Changing side chains on a minibinder against ribonuclease VapC

The surface that this binder covers on VapC, a ribonuclease from Actinomycetota, is made of helices and their adjoining loops, with exposed hydrophobic side chains lying among charged ones. The binder is a 75-residue miniprotein that lays two helices across it. All structures and effects on binding described here come from a computational prediction, and none was measured in a laboratory.

Target sequence: MAGDPAARRAYLDASAAVKLVLVEPESATLRAFLEPMATMSSSELLKAELVRAVRRRAEAVEWSRGRLLDKATELLDVMDLFTLDGAVFSLAGHLDPVSVRALDALHVATALQVAPLRAFVSYDRRQLDAARRAGLSTVSPGAEAA

Starting binder: MSDRDEFLFDLFDELTTELFKRMGSSKKARKAQKEWAKKVQAAVPKGETMTEEQKEATKVKMRKILEEVLEKAKQ

The predicted pose of the binder on its target:
Amino acid sequence: MAGDPAARRAYLDASAAVKLVLVEPESATLRAFLEPMATMSSSELLKAELVRAVRRRAEAVEWSRGRLLDKATELLDVMDLFTLDGAVFSLAGHLDPVSVRALDALHVATALQVAPLRAFVSYDRRQLDAARRAGLSTVSPGAEAA
Amino acid sequence: MSDRDEFLFDLFDELTTELFKRMGSSKKARKAQKEWAKKVQAAVPKGETMTEEQKEATKVKMRKILEEVLEKAKQ
Repeated sequence: MAGDPAARRAYLDASAAVKLVLVEPESATLRAFLEPMATMSSSELLKAELVRAVRRRAEAVEWSRGRLLDKATELLDVMDLFTLDGAVFSLAGHLDPVSVRALDALHVATALQVAPLRAFVSYDRRQLDAARRAGLSTVSPGAEAA
Repeated sequence: MSDRDEFLFDLFDELTTELFKRMGSSKKARKAQKEWAKKVQAAVPKGETMTEEQKEATKVKMRKILEEVLEKAKQ
């Protein structure tokens, strides 16, 4: 069964990854949920998305700014980031419904190619909707799933 | 990262974590976090280094600010 210990993979979008860099209400619960996972995975899109999300949400305190960007880099270095190739673009382009945003579709398409996943981790409603419709097992640790 | 910045980063992160544990999630928690960060930024010593006396005083001061923010949020 694909659910054995060797299949303990979590896929994180930017909304989840940012909670591992910034201290947010869900951060402690998210870290606890991820602790038993063998890998944390995402798309190479995260290289741009996470840094931009951190910059947008950086703390108002002067001593944090540089450290937070370092933490983002450290996180990206330990994650398994998957490239966007022709197969991923093709799959993303054909995901239903057509109203799914392109970036959401790319995350779903990437996650489908790295399956089996224990969890698709996100806190963004539109991203969760797209992943759920594609048959991925979605979670938002520390937040009530809709 | 300077000794001052490392000390403040760790302390601020620890107390922010405590703020969220005591308030849970919500718009109130995010609002309290913003007030907390603003007050702490205004209250800490300037410079690149801190004496041990300054570090201890800062711990006390930041704890006091945290309790004030949490008490205000109950009202």

At the outset, the binder's first helix stretches from target W63 and R67 at one end of the site to the target loop V23, E24 and P25 at the other. Its second helix passes target E59, V61, E62 and W63. Each step alters the working design, meaning the best one so far, and is judged against it.

Step 1 is L8→I, in the first helix, where the leucine rests against target W63. The change is expected to reduce affinity. The variant has no reliably predicted placement on the target, so its contacts cannot be read. Isoleucine branches close to the backbone, which may suit this helical position poorly.

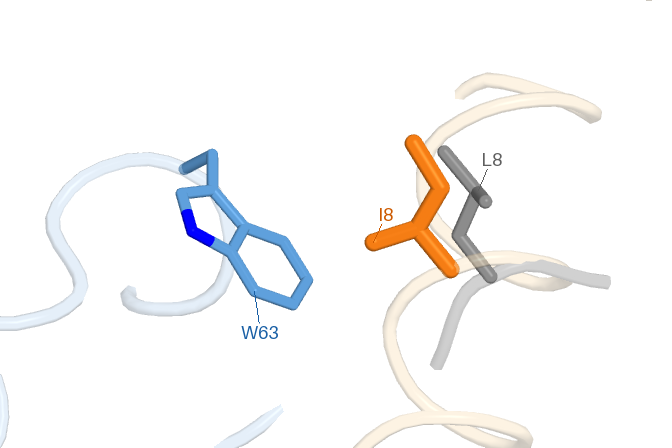
Binder L8→I beside target W63, with the old side chain in gray, the new one in orange and the target in blue. Dashes in these pictures mark polar contacts in a single prediction; the description keeps to bonds found in a majority of the models.

Step 2, R4→H, replaces a first-helix arginine that forms a salt bridge with target E62. Predicted affinity falls. Histidine finds no lasting partner, and although binder E6 gains a salt bridge to target R67, binder Q41 and V44 stop packing against target E62 and W63, respectively. A shorter, mostly neutral side chain probably cannot stand in for arginine's reach and charge.

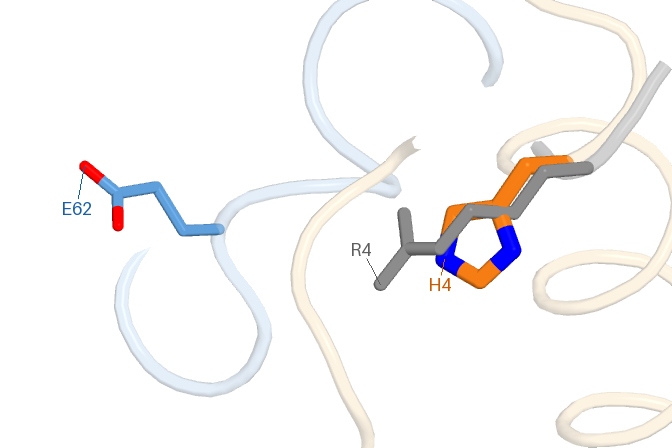
Binder R4→H, shown with target E62.

Step 3 tries Q41→D in the second helix. The glutamine lies against target V61 and E62 and hydrogen bonds to the E62 backbone. This change is expected to reduce affinity. Aspartate still touches V61 and forms a hydrogen bond to target W63, but binder V40 and V44 lose their contact with that ring. A shorter side chain bringing negative charge near target E62 may be a poor match.

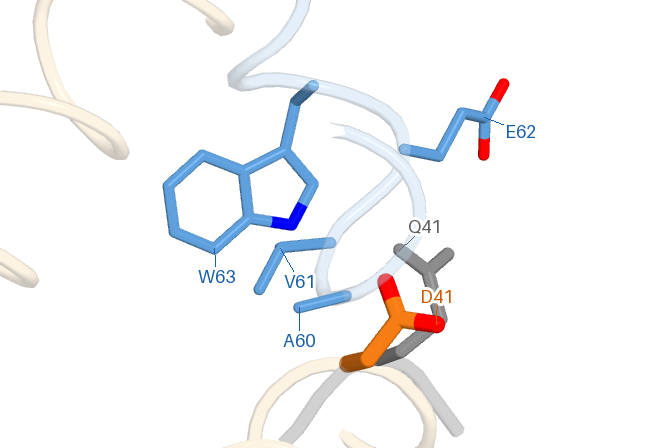
Binder Q41→D among target A60, V61, E62 and W63.

In step 4, R4→T puts threonine in place of the arginine paired with target E62. Lower affinity is predicted. Threonine makes no consistent contact, and binder D5, V40 and V44 all come away from target W63. The salt bridge may therefore help to hold neighbouring residues around the tryptophan.

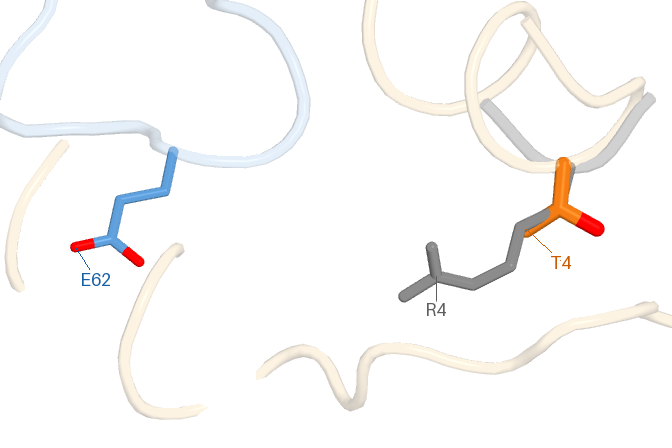
Binder R4→T, shown with target E62.

Step 5 is A37→M, at a second-helix alanine that only grazes target V61. The change is expected to enhance affinity greatly, and it enters the working design. Methionine lies against both V61 and target R57. Elsewhere, binder D10 gains a salt bridge to target R67 and binder A29 meets target P25. Binder Q41 trades its packing against target V61 and E62 for a hydrogen bond to W63, while binder V44 eases off that ring. The long, flexible side chain probably fills space that alanine leaves empty, letting both helices settle.

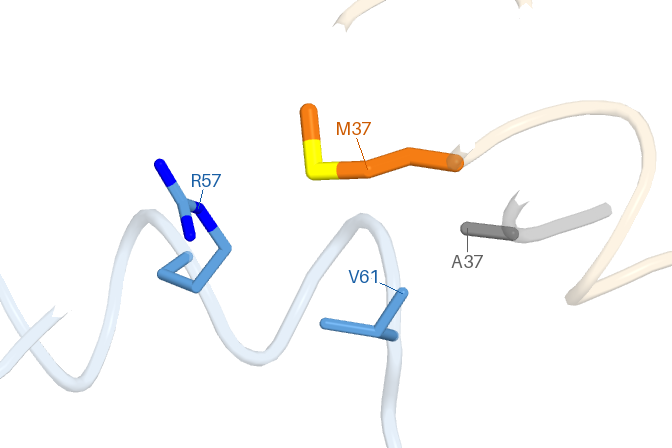
Binder A37→M with target R57 and V61.

Step 6, L8→A, shortens the leucine that touches target W63. Predicted affinity is essentially unchanged, and the working design keeps leucine. Alanine still contacts the ring, and binder V44 and M62 now join it there. Bulk at position 8 thus seems dispensable, at least with M37 present, which fits the idea that isoleucine's problem is its shape.

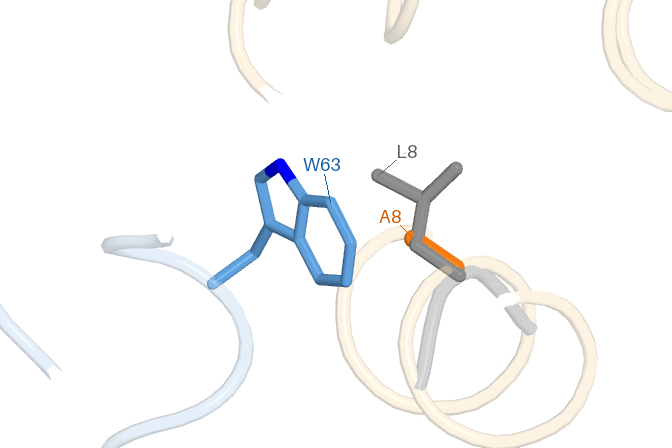
Binder L8→A next to target W63.

Step 7 combines E6→W + D10→K in the first helix, where both acids form salt bridges with target R67. Together they are expected to reduce affinity sharply. The tryptophan leans on R67, the lysine has no stable partner, and the contacts from binder M37 to target R57 and from binder Q41 to target W63 disappear. Removing two negative charges and adding a positive one beside an arginine is a likely cause, though the cost cannot be divided between the changes.

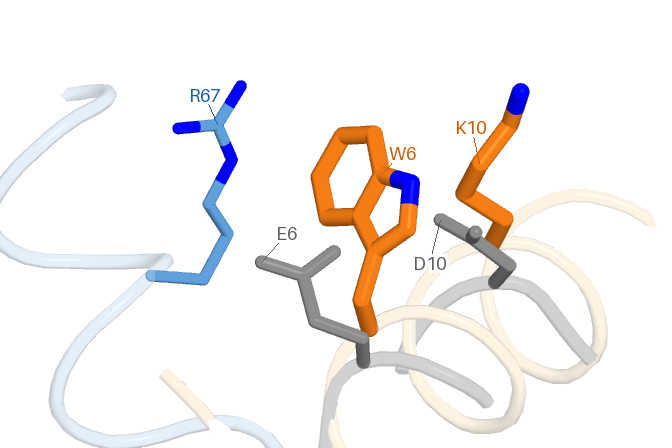
Binder E6→W + D10→K around target R67.

Step 8 makes the change R4→N at the arginine that pairs with target E62. A large loss of affinity is predicted, and no dependable binding arrangement emerges. Asparagine, like histidine and threonine, lacks a long, positively charged side chain, so all three results suggest that this is what the position needs.

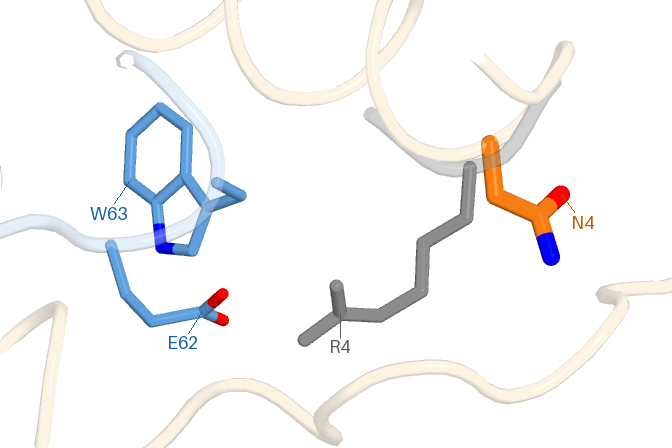
Binder R4→N, overlaid on the earlier design's pose, with target E62 and W63.

Step 9 is Q41→L. In the working design, this glutamine hydrogen bonds to target W63. The change is expected to reduce affinity substantially. Leucine sits against target V61 and W63 but cannot make the hydrogen bond. Binder R30 gains contact with target P25, while binder M1, F12 and M37 lose target G66, V61 and R57, respectively. Extra hydrophobic contact here apparently does not repay the loss of a well-placed amide.

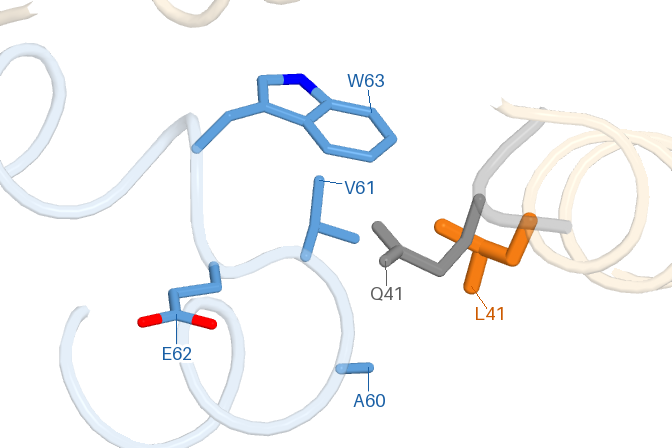
Binder Q41→L among target A60, V61, E62 and W63.

Step 10, Q41→Y, swaps the same partner of target W63 for an aromatic residue. Predicted affinity drops steeply. The variant's position on the target is too uncertain to describe, though the ring may simply be too large. Taken with aspartate and leucine, the result suggests that glutamine offers a particular combination of length, polarity and neutral charge.

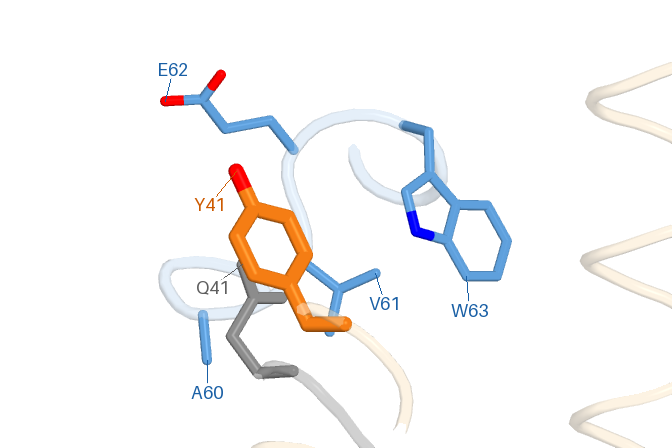
Binder Q41→Y with target A60, V61, E62 and W63.

Step 11 alters both ends of the first helix with D5→Q + F20→K. Binder D5 touches target W63, and F20 covers target V23, E24 and P25. The pair is expected to reduce affinity greatly, and the prediction settles on no trustworthy complex. Losing an aromatic cover over valine and proline is a plausible reason, but the change at position 5 could also contribute.

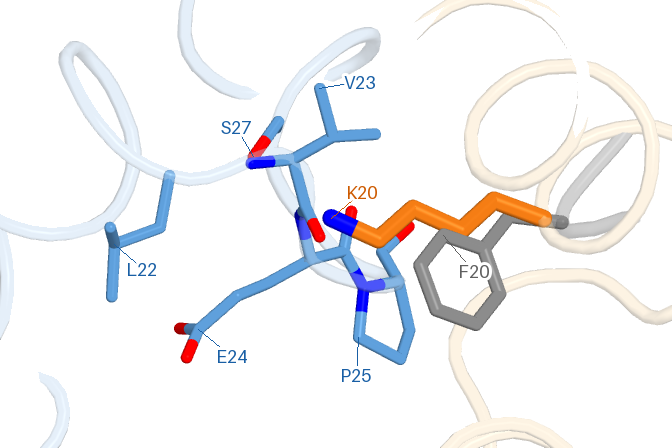
Binder F20→K, overlaid on the earlier design's pose, with target L22, V23, E24, P25 and S27.

In step 12, E6→D trims one carbon from a glutamate that forms a salt bridge with target R67. Much weaker binding is predicted. Aspartate keeps the bridge, but binder D10 loses its own, binder M37 shifts from target R57 to E59, and binder Q41 gives up its hydrogen bond to target W63 for contact with V61. Binder D13 also moves onto target V23. The shorter acid may, in this sequence, draw the binder into a less favorable position.

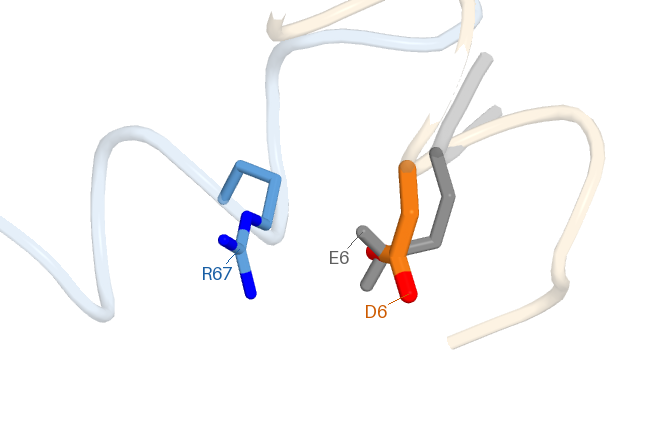
Binder E6→D beside target R67.

Step 13 tries D13→F, at a first-helix aspartate that lightly brushes target V23 and K71. This is expected to reduce affinity by a wide margin. Yet phenylalanine packs against both residues, and binder V44 regains target W63, so the contacts do not explain the result. One possibility is that a negative charge near target K71 helps even without close contact.

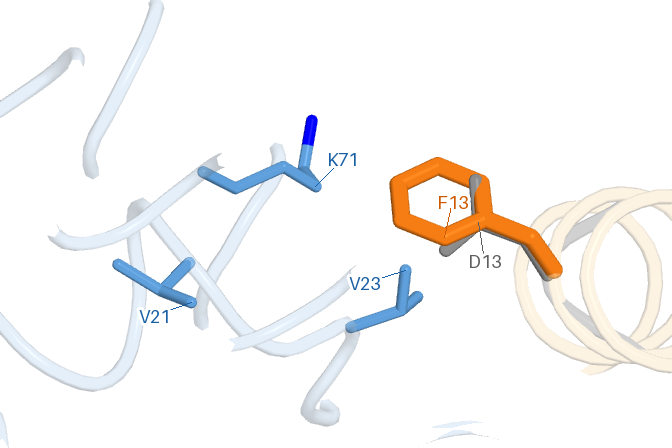
Binder D13→F with target V21, V23 and K71.

Step 14 is V44→L, in the loop after the second helix, where valine only just reaches target W63. The predicted loss of affinity is large. Leucine makes fuller contact with the ring, but binder M1 leaves target G66, binder F12 leaves target V61, and the bridge from binder D10 to target R67 breaks. The larger side chain may gain its contact by displacing the first helix.

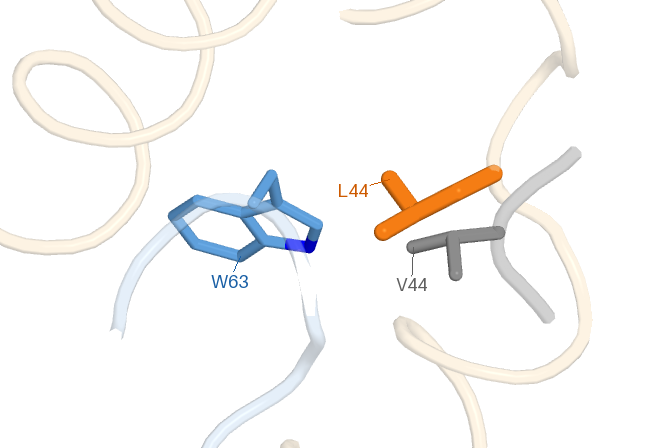
Binder V44→L next to target W63.

Step 15 pairs F12→L + D13→R in the middle of the first helix. F12 lies against target V61 and W63, while D13 skims target V23 and K71. Affinity is expected to fall markedly. Leucine keeps both contacts, and arginine touches V23 and hydrogen bonds to the backbone of target V21, but also comes close to target R31. Binder S25 gains target P25, while binder M1, D5 and D10 lose contacts at the other end. Charge repulsion and the smaller side chain at position 12 could each play a part.

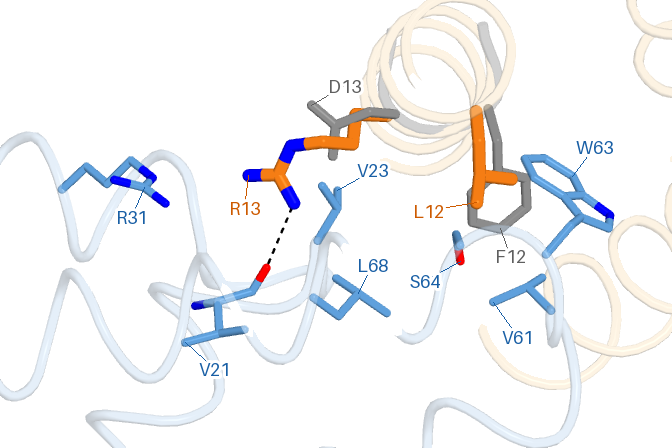
Binder F12→L + D13→R with target V21, V23, R31, V61, W63, S64 and L68.

Step 16 makes E6→K + M37→L, replacing an acid paired with target R67 and the methionine that spans target R57 and V61. The combination is expected to reduce affinity severely, and it yields no credible placement. Lysine may repel R67, and branched leucine may lack methionine's reach, but this step cannot separate the two effects.

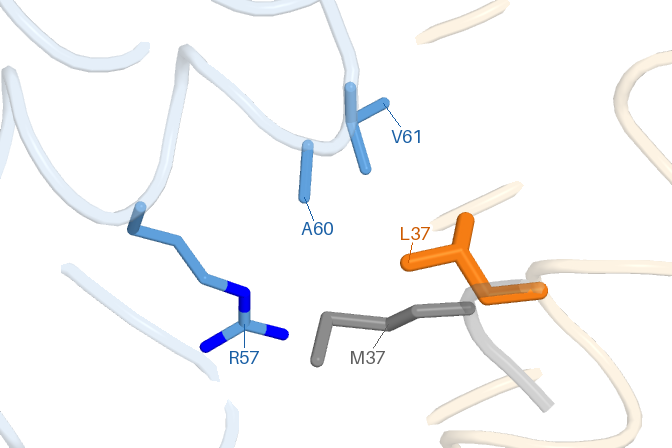
Binder M37→L with target R57, A60 and V61.

Step 17 combines E6→D + S25→A. E6 pairs with target R67, and S25, in the loop between the binder's first two helices, has only glancing contact with target E144. The pair is expected to enhance affinity, and both changes join the working design. Aspartate keeps the salt bridge, and alanine just reaches target G142. This time binder D10, M37 and Q41 retain their partners. Since E6→D alone is predicted to be very costly, S25→A makes the difference when aspartate is present, although it is never tested by itself. Its faint contact does not explain why; an effect on the loop's shape is one possibility.

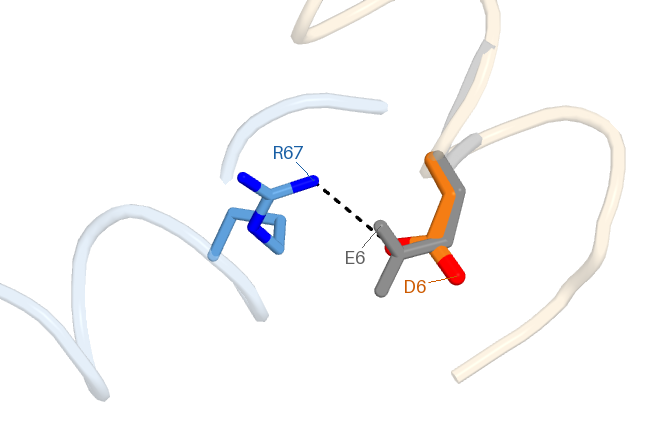
Binder E6→D, shown with target R67.

The best design overall carries E6→D + S25→A + A37→M. It has a confidently modelled interface and is expected to have much higher affinity than the starting binder.

Its sequence: MSDRDDFLFDLFDELTTELFKRMGASKKARKAQKEWMKKVQAAVPKGETMTEEQKEATKVKMRKILEEVLEKAKQ

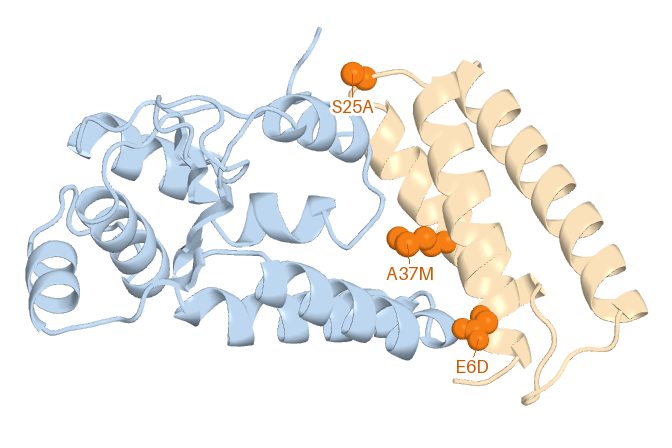
The whole complex, with the target in pale blue, the binder in pale orange and the side chains from E6→D + S25→A + A37→M as orange spheres.

The predictions favor a binder that covers two hydrophobic patches on this target. Around target V61 and W63, binder D5, L8, F12 and M37 supply the packing, with F9 alongside on target S64, R67 and L68. At the target loop from V23 to P25, binder T16, F20 and A29 provide the cover, while Q33 hydrogen bonds to the backbone and R30 pairs with nearby target E26. The clearest single gain comes from a long, flexible, hydrophobic side chain at binder position 37.

Around these patches, the predictions favor matched polar groups: acids at binder positions 6 and 10 facing target R67, and glutamine at 41 for target W63. Aspartate at 6 is favored only in the company of alanine at 25. Arginine is preferred at 4, although its salt bridge to target E62 is not among the best design's steady contacts, and aspartate is best kept at 13.

The changes to avoid are shorter neutral residues at binder position 4, isoleucine at 8, phenylalanine at 13, leucine at 44, and acidic, hydrophobic or aromatic replacements at 41. Positive charges near target R67 or R31, and the loss of the aromatic rings at binder positions 12 and 20, also look unfavorable, though that evidence comes only from paired changes. Added bulk often gains a local contact while costing others, so each change is best judged across the whole predicted interface.